Nanobody design against the F subunit of a Synergistaceae vacuolar ATPase

The starting design is a 118-residue nanobody modelled against the F subunit of a vacuolar H+-transporting two-sector ATPase from Synergistaceae. All structures and binding effects described here are computed, not measured. Numbering is sequential along each chain rather than following an antibody scheme.

Target sequence: MDIRNHKGIGALGDYESVLPFQAIGLDTVVVSSEDGDDEVLNAIRKFRTGNYAILFVTEAIYAKFRDVLDEVNDAEDLTVVPMPGIGGSMGLGMQSIRKCVERAVGMDIFAVQ

Starting nanobody: QVQLVEYGGGSVQAGGYLRLSCVASGSSFTFNIMGWYRQAPGKERELVASILSDGDTNYADSVKGRFTISRDNAKNTVYLQMNSLKPEDTAVYYCAALYIGSRVTRYWGQGTQVTVSS

Predicted complex (target, then binder):
């Protein structure tokens, strides 16, 4: 994994869930688990082919597309991470989002041997 | 022009100690992750220690209990206190810093030699 290629970090999910990730500078794609399967799978493919190290997805999307996303995690360089749950909760602040992103990057990019 | 500059390398006898520092300049931001890697001749570069912006740390098993990483966000500086040094700690030590914006960017220092003689 070569960080000099400026690999991206993405987030995929409903508007309210991805907005905090967009606010801290991540690439986001808005989809809903209510959208057609093809739209969600196309968004996943864009991140798989788009020079990304990490993709955050909402728990709802992860649950619905678990087989595909687990296969990506097992077989590909892209690491897919469930987003912290923010639906209906006032408990997620910007600090929590930043910490989640920092930990995911630290586990994947910074700590790679 | 982000630059990372390492200080504090040198030669020391086994059982001794050194303190490395790395000063980052040319940034208007705080790095999300800072850390130290090392590379001995003929070996691959390995992570020694890392520290998140909130102070959470991670260490390689080979240095746990002997090395301590710390950072001063106001000075954009990361430190590595190296105690109970062993000849196998001999390597070039590289400072690394990582910024998470729309892309993930890692910056490297030029390295400082640490030599531990028996």
């Amino acid at each position: 994994m070569d960080i000099r290629n400026h690999k991206g970090i993405g987030a995929l999910g409903d508007y309210e869930s991805v907005l905090p990730f967009q606010a801290i500078g991540l690439d986001t794609v808005v989809v809903s688990s209510e959208d057609g399967d093809d739209e969600v799978l196309n968004a996943i493919r864009k991140f798989r082919t788009g020079n990304y190290a990490i993709l955050f997805v909402t728990e709802a999307i992860y649950a619905k597309f678990r087989d595909v996303l687990d296969e990506v995690n097992d077989a590909e360089d892209l690491t897919v991470v469930p987003m912290p749950g923010i639906g209906g909760s006032m408990g997620l602040g910007m600090q929590s989002i930043r910490k989640c992103v920092e930990r995911a990057v630290g586990m994947d990019i910074f700590a790679v041997q | 022009q982000v630059q990372l500059v390492e200080y504090g390398g040198g030669s020391v006898q086994a059982g001794g100690y050194l303190r490395l520092s790395c000063v980052a300049s040319g940034s208007s931001f705080t790095f999300n992750i800072m850390g130290w890697y090392r590379q001995a001749p003929g070996k691959e570069r390995e992570l020694v220690a890392s520290i998140l912006s909130d102070g959470d740390t991670n260490y390689a098993d080979s240095v746990k209990g002997r090395f301590t990483i710390s950072r001063d966000n106001a000075k954009n500086t990361v430190y590595l206190q190296m105690n109970s040094l062993k000849p196998e700690d001999t390597a070039v030590y590289y400072c690394a810093a990582l910024y998470i914006g729309s892309r993930v960017t890692r910056y490297w220092g030029q390295g400082t030699q640490v030599t531990v003689s028996s």

The nanobody spans a helical region and a strand of the target. On the helical side, its Ile33 and Leu98 cover target Val105 and Phe110, and its Tyr37, Leu47, Ser50 and Ala96 also meet Phe110. Binder Asn32 and Ser53 hydrogen-bond to target Glu102, while binder Asp54 and Asp56 form salt bridges with target Lys99 and Arg103, respectively. CDR3 runs beside the strand from target His6 to Ile9, pairing the backbone of binder Val104 with that of target Lys7. Both chains have an Arg103, and the binder's lies along this strand.

Round 1. Leu52Lys changes a CDR2 residue that rests against the target's Arg103. Predicted binding is stronger, and the mutation is kept. Lys52 only grazes target Glu102, and the pose shifts. Binder Ile33 reaches target Gly106, and binder Ile100 and Arg106 gain backbone hydrogen bonds to target Arg98 and Asn5, respectively. The Ser53 hydrogen bond, the Asp56 salt bridge and Leu98's contact with target Val105 are lost. A positive charge may suit the vicinity of Glu102, but the benefit could equally come from the overall repositioning.

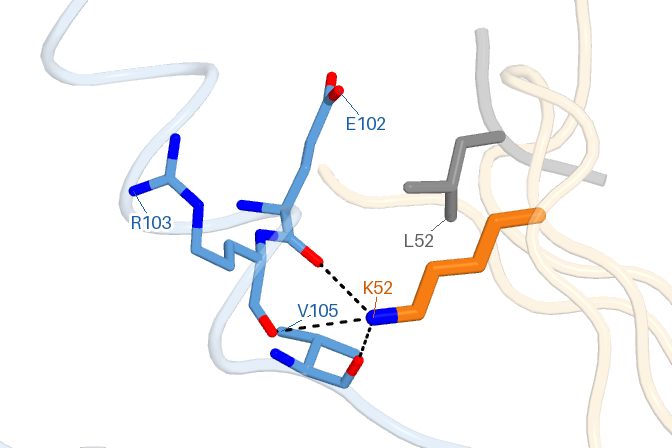
Leu52Lys near target Glu102, Arg103 and Val105, with the old side chain in gray, the new one in orange and target residues in blue. Only one of the repeated predictions is pictured each time, with dashes for its possible hydrogen bonds; a bond that most other predictions lack is treated as absent in the text.

Round 2. Leu98Glu alters a CDR3 residue in contact with target Phe110. The variant ranks worse and is dropped. Glu98 still meets Phe110 and adds target Met107, and binder Lys52 settles closer to target Glu102, but binder Arg106 loses a hydrogen bond to target Asn5. The likely cost is placing a carboxylate among nonpolar side chains that cannot replace its water.

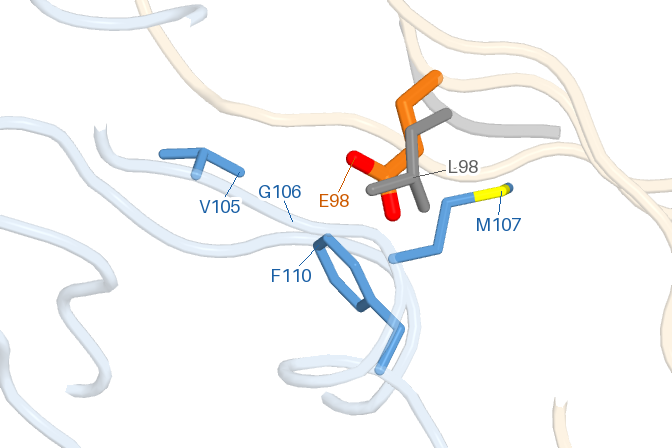
Leu98Glu with target Val105, Gly106, Met107 and Phe110.

Round 3. Val104Tyr replaces the CDR3 residue that pairs with the backbone of target Lys7 and touches target Ile9 and Phe110. The result is a far poorer predicted binder, so valine stays. The variant cannot be placed reliably on the target. Valine is compact and favors extended backbones, and a tyrosine ring may be too large to fit while the pairing holds.

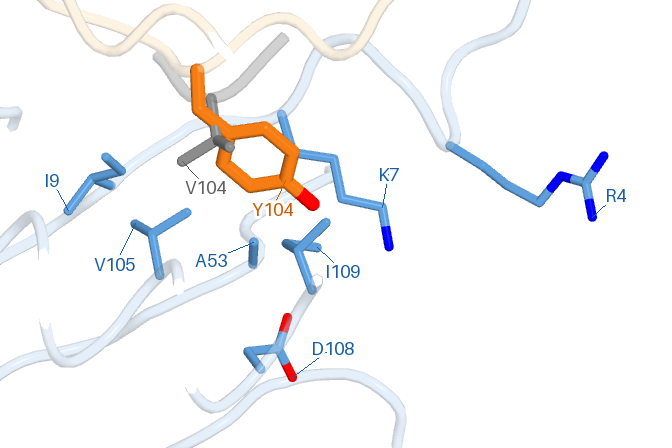
Val104Tyr among target residues including Lys7, Ile9, Val105 and Ile109.

Round 4. Ser102Glu lengthens a CDR3 side chain that lies against Gly25 in a target loop. It is predicted to destabilize the complex greatly and is discarded. No dependable binding geometry emerges. Close approach to a glycine may leave little room for a longer, charged group, though size and charge cannot be separated here.

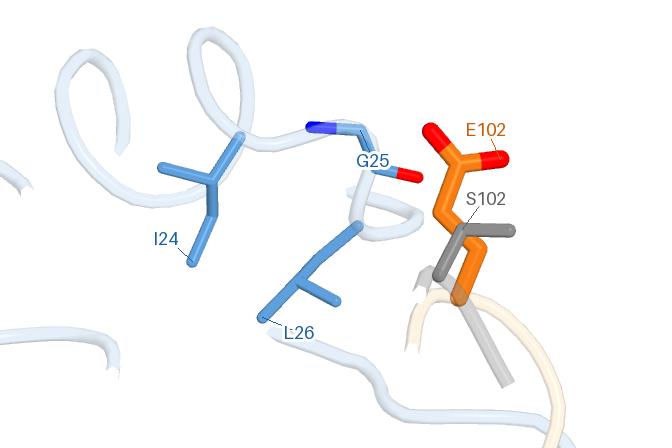
Ser102Glu beside target Ile24, Gly25 and Leu26, with the variant laid onto the earlier design's pose.

Round 5. Gly35Ala adds a methyl group in CDR1, where the glycine just brushes target Met107. Predicted binding is essentially unchanged, and the best design so far retains glycine. Ala35 has no consistent contact with the target, which suggests that the methyl is tolerated but has nothing useful to fill.

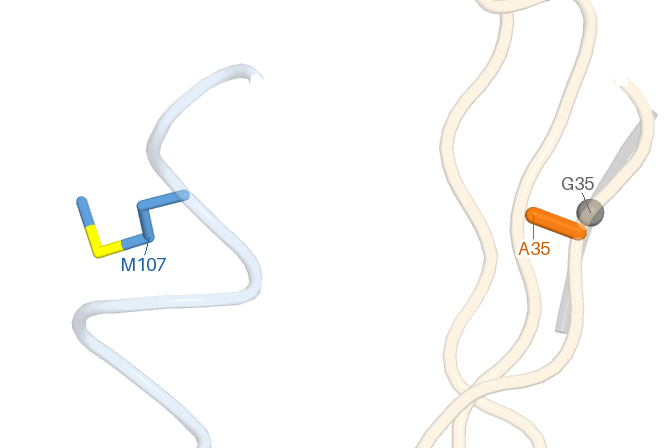
Gly35Ala and target Met107.

Round 6. Ala96Thr modifies the base of CDR3, which also has only a glancing contact with target Met107. This variant ranks far worse and is set aside. Its position on the target is uncertain, and so faint an original contact does not explain the loss. A branched, polar side chain might disturb how the loop sits on the nanobody itself.

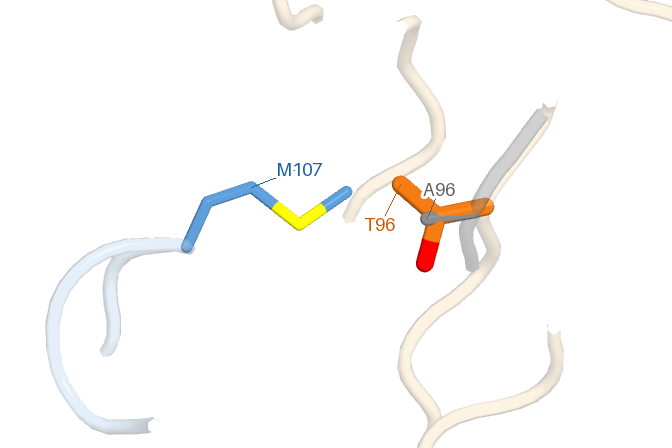
Ala96Thr near target Met107, with the variant laid onto the earlier design's pose.

Round 7. Arg103Asp reverses the charge of the binder's CDR3 residue that stretches along target His6, Lys7 and Gly8. Predicted binding is much weaker, and arginine remains. The model finds no convincing placement for the variant. Aspartate probably lacks the reach to cover this strand, and its negative charge may add to the penalty.

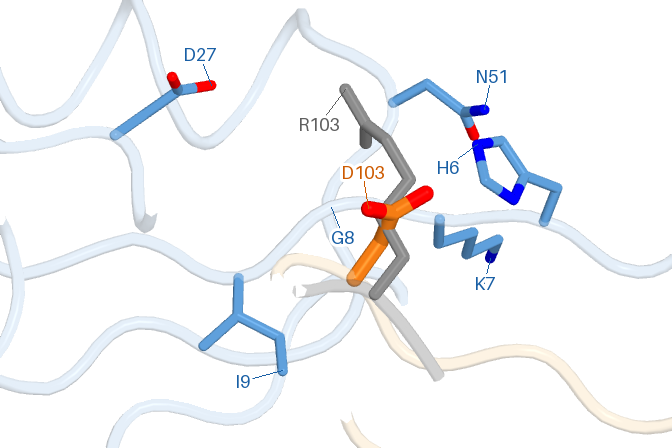
Arg103Asp with target His6, Lys7, Gly8, Ile9, Asp27 and Asn51.

Round 8. Leu98Trp puts an aromatic ring in place of the CDR3 leucine that touches target Phe110. The mutation is predicted to stabilize the complex and joins Lys52 in the best design so far. Trp98 lies against target Ile109, and binder Asn58 now meets Phe110. Binder Ile33 leaves target Gly106, and binder Ile100 loses its backbone hydrogen bond to target Arg98. Taken with the glutamate result, this suggests that the patch rewards a broad hydrophobic surface.

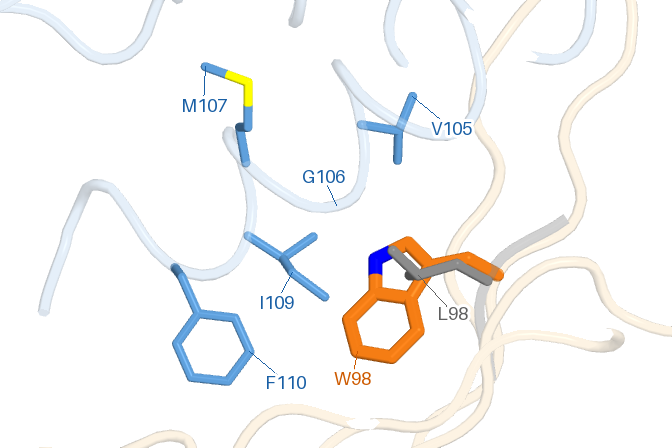
Leu98Trp with target Val105, Gly106, Met107, Ile109 and Phe110.

Round 9. Arg103Tyr replaces the binder arginine, which now hydrogen-bonds to the backbone of target His6 as well as lying along His6, Lys7 and Gly8. The variant is a much poorer predicted binder and is not kept. It has no trustworthy pose. Bulk alone seems insufficient, perhaps because a rigid, neutral ring cannot position a hydrogen-bond donor as arginine's flexible chain does.

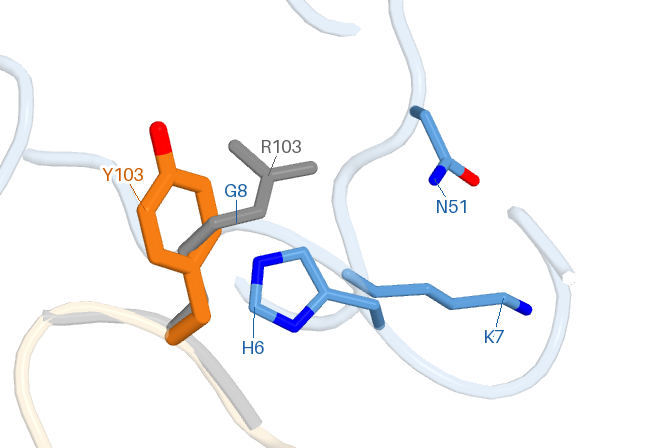
Arg103Tyr beside target His6, Lys7, Gly8 and Asn51.

Round 10. Asp54Tyr changes the CDR2 residue that forms a salt bridge with target Lys99. The design ranks far worse, so aspartate is retained. Tyr54 hydrogen-bonds to the Lys99 backbone and touches Lys99 and Glu102. Nearby, binder Lys52 meets target Arg103 and binder Ser53 gains hydrogen bonds to Glu102. Across the interface, however, binder Thr105 loses its hydrogen bond to target His6, and binder Arg106 loses those to target Asn5. The gains in CDR2 apparently cannot repay the lost salt bridge and looser CDR3.

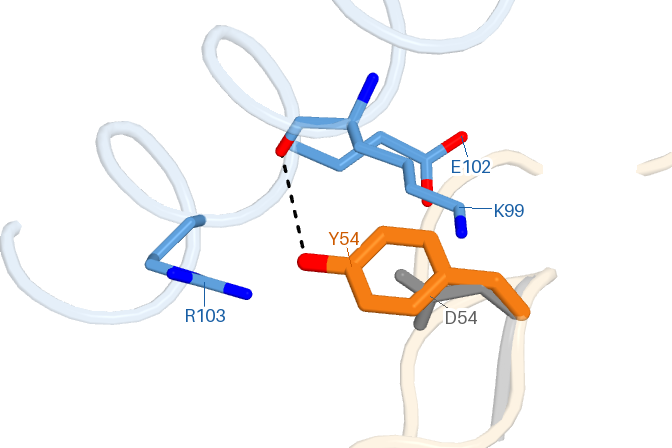
Asp54Tyr with target Lys99, Glu102 and Arg103, with the old binder laid onto the new pose.

Round 11. Arg103Asp is tried again, now in the binder carrying Trp98, where the arginine contacts target His6 through Gly8 and bonds to the His6 backbone. The mutation is predicted to be strongly destabilizing and is rejected. Once more the pose is unresolved. Trp98 does not appear to compensate for a short, acidic residue on the strand.

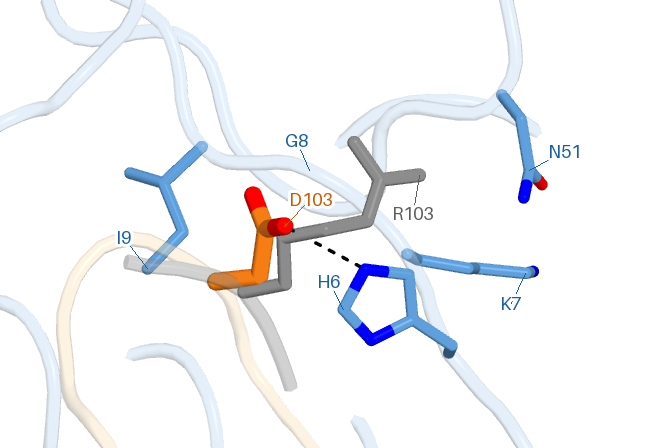
Arg103Asp in the Trp98 design, with target His6, Lys7, Gly8, Ile9 and Asn51.

Round 12. Asn58Ser shortens a CDR2 side chain that sits against target Phe110. The variant is a better predicted binder and becomes the best design so far. Ser58 touches the same ring, with no other clear change at the interface, so the contacts do not account for the gain. Serine may simply fit beside the ring with less crowding or less buried polar surface.

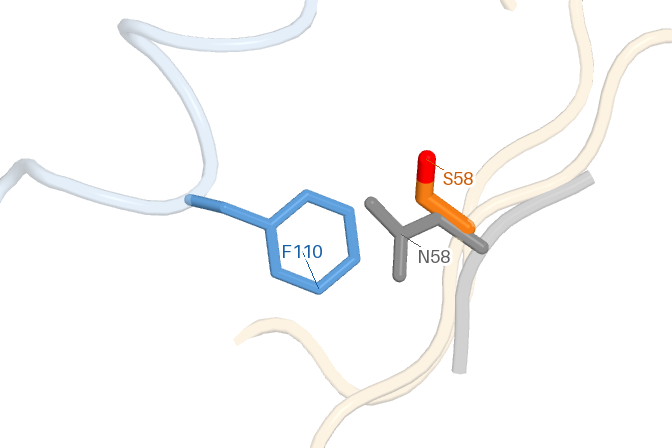
Asn58Ser and target Phe110.

Round 13. Tyr59Thr trims the next CDR2 residue, which only skims target Phe110. The two designs rank about equally, and tyrosine stays. Thr59 makes the same marginal contact, suggesting that the tyrosine ring contributes little to this interface.

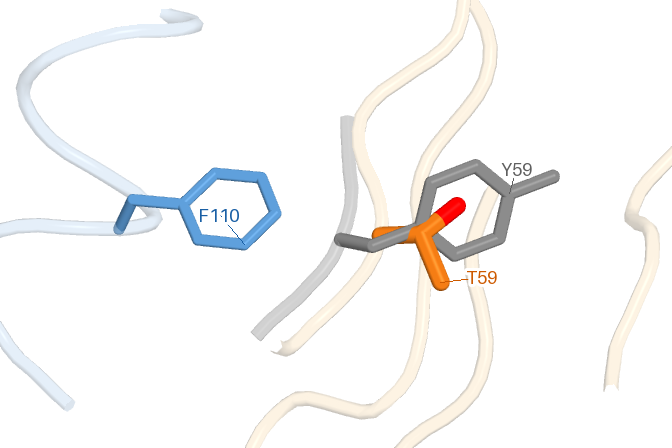
Tyr59Thr and target Phe110.

Round 14. Arg103Asn substitutes a neutral amide for the binder arginine, which by now hydrogen-bonds to both the backbone and side chain of target His6 and covers His6 through Gly8. Predicted binding is far weaker, and the mutation is dropped. Asn103 still touches Lys7 and Gly8 but loses His6, while binder Asn32 loses its hydrogen bond to target Glu102. Since asparagine is uncharged, the trouble at this position probably goes beyond negative charge and includes reach.

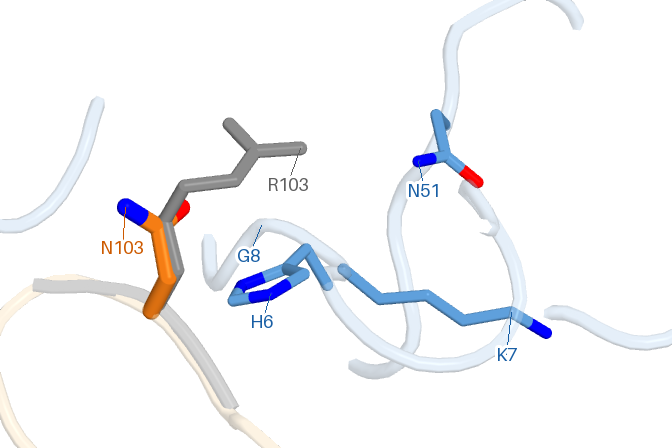
Arg103Asn with target His6, Lys7, Gly8 and Asn51.

Round 15. Asn32Ala removes the CDR1 amide that hydrogen-bonds to target Glu102. It ranks much worse, leaving asparagine in place. Ala32 is scarcely in contact with Glu102, and binder Phe31 moves against target Ile24, Arg98 and Val101. Meanwhile binder Leu47 leaves target Ile109, Ser58 leaves Phe110, and Thr105 loses its bond to His6. These scattered changes suggest that Asn32 helps set the orientation of the whole nanobody.

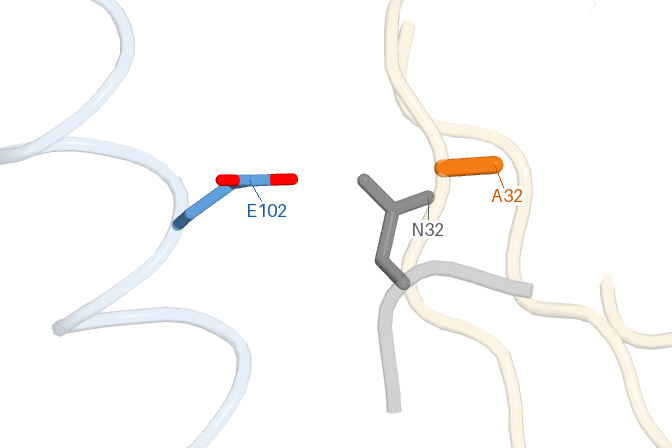
Asn32Ala and target Glu102.

Round 16. Arg103Tyr returns in the binder carrying Ser58, replacing the arginine that bonds to target His6 and lies along the strand. It is predicted to destabilize the complex substantially and is not adopted. Tyr103 contacts His6, Lys7 and Gly8 but makes none of arginine's hydrogen bonds. Covering the strand is apparently not enough. Arginine's combination of length, donor groups and positive charge would fit all the results at this position.

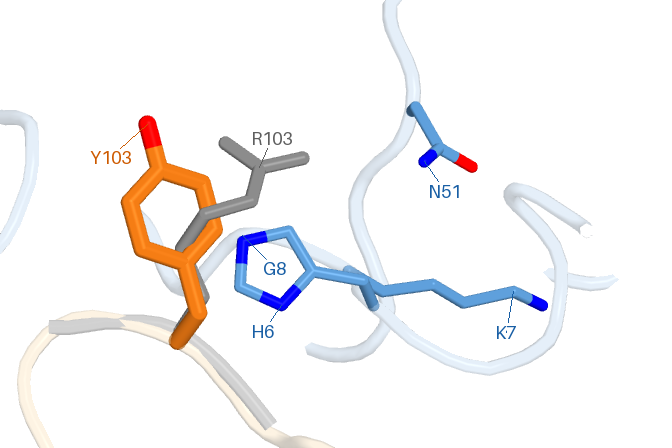
Arg103Tyr in the Ser58 design, with target His6, Lys7, Gly8 and Asn51.

The best design overall is the one from round 12, Leu52Lys + Asn58Ser + Leu98Trp. It ranks far better than the start, and its predicted interface is moderately confident.

Final nanobody: QVQLVEYGGGSVQAGGYLRLSCVASGSSFTFNIMGWYRQAPGKERELVASIKSDGDTSYADSVKGRFTISRDNAKNTVYLQMNSLKPEDTAVYYCAAWYIGSRVTRYWGQGTQVTVSS

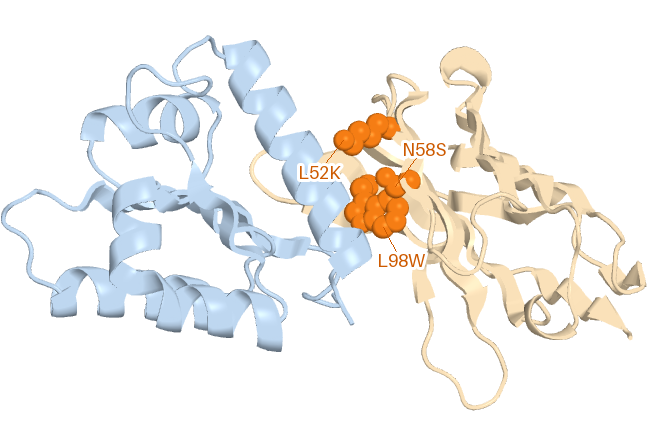
The whole final complex, with the target in pale blue, the binder in pale orange and the side chains that differ from the start as orange spheres.

Against this target, the predictions favor a binder that holds the strand and the helical region together. On the strand, they favor arginine at binder 103 to reach target His6, and a compact valine at 104 pairing with the backbone of target Lys7. Binder Thr105, Arg106 and Trp108 extend the hydrogen bonding to target His6 and Asn5, although none was varied.

On the helical side, the predictions favor a large hydrophobic residue at binder 98 against target Ile109, a small serine at 58 beside target Phe110, and asparagine at 32 to hydrogen-bond with target Glu102. Lysine is preferred to leaucine at binder 52, also near Glu102. Aspartate is preferred to tyrosine at binder 54, though in the final model it sits close to the like charge of Glu102 and may not be ideal.

The predictions argue against aspartate, asparagine or tyrosine at binder 103, an acid at 98 or 102, a bulky ring at 104, and the replacement of Asn32 by alanine or Ala96 by threonine. The substitutions tried at binder 35 and 59 make little predicted difference.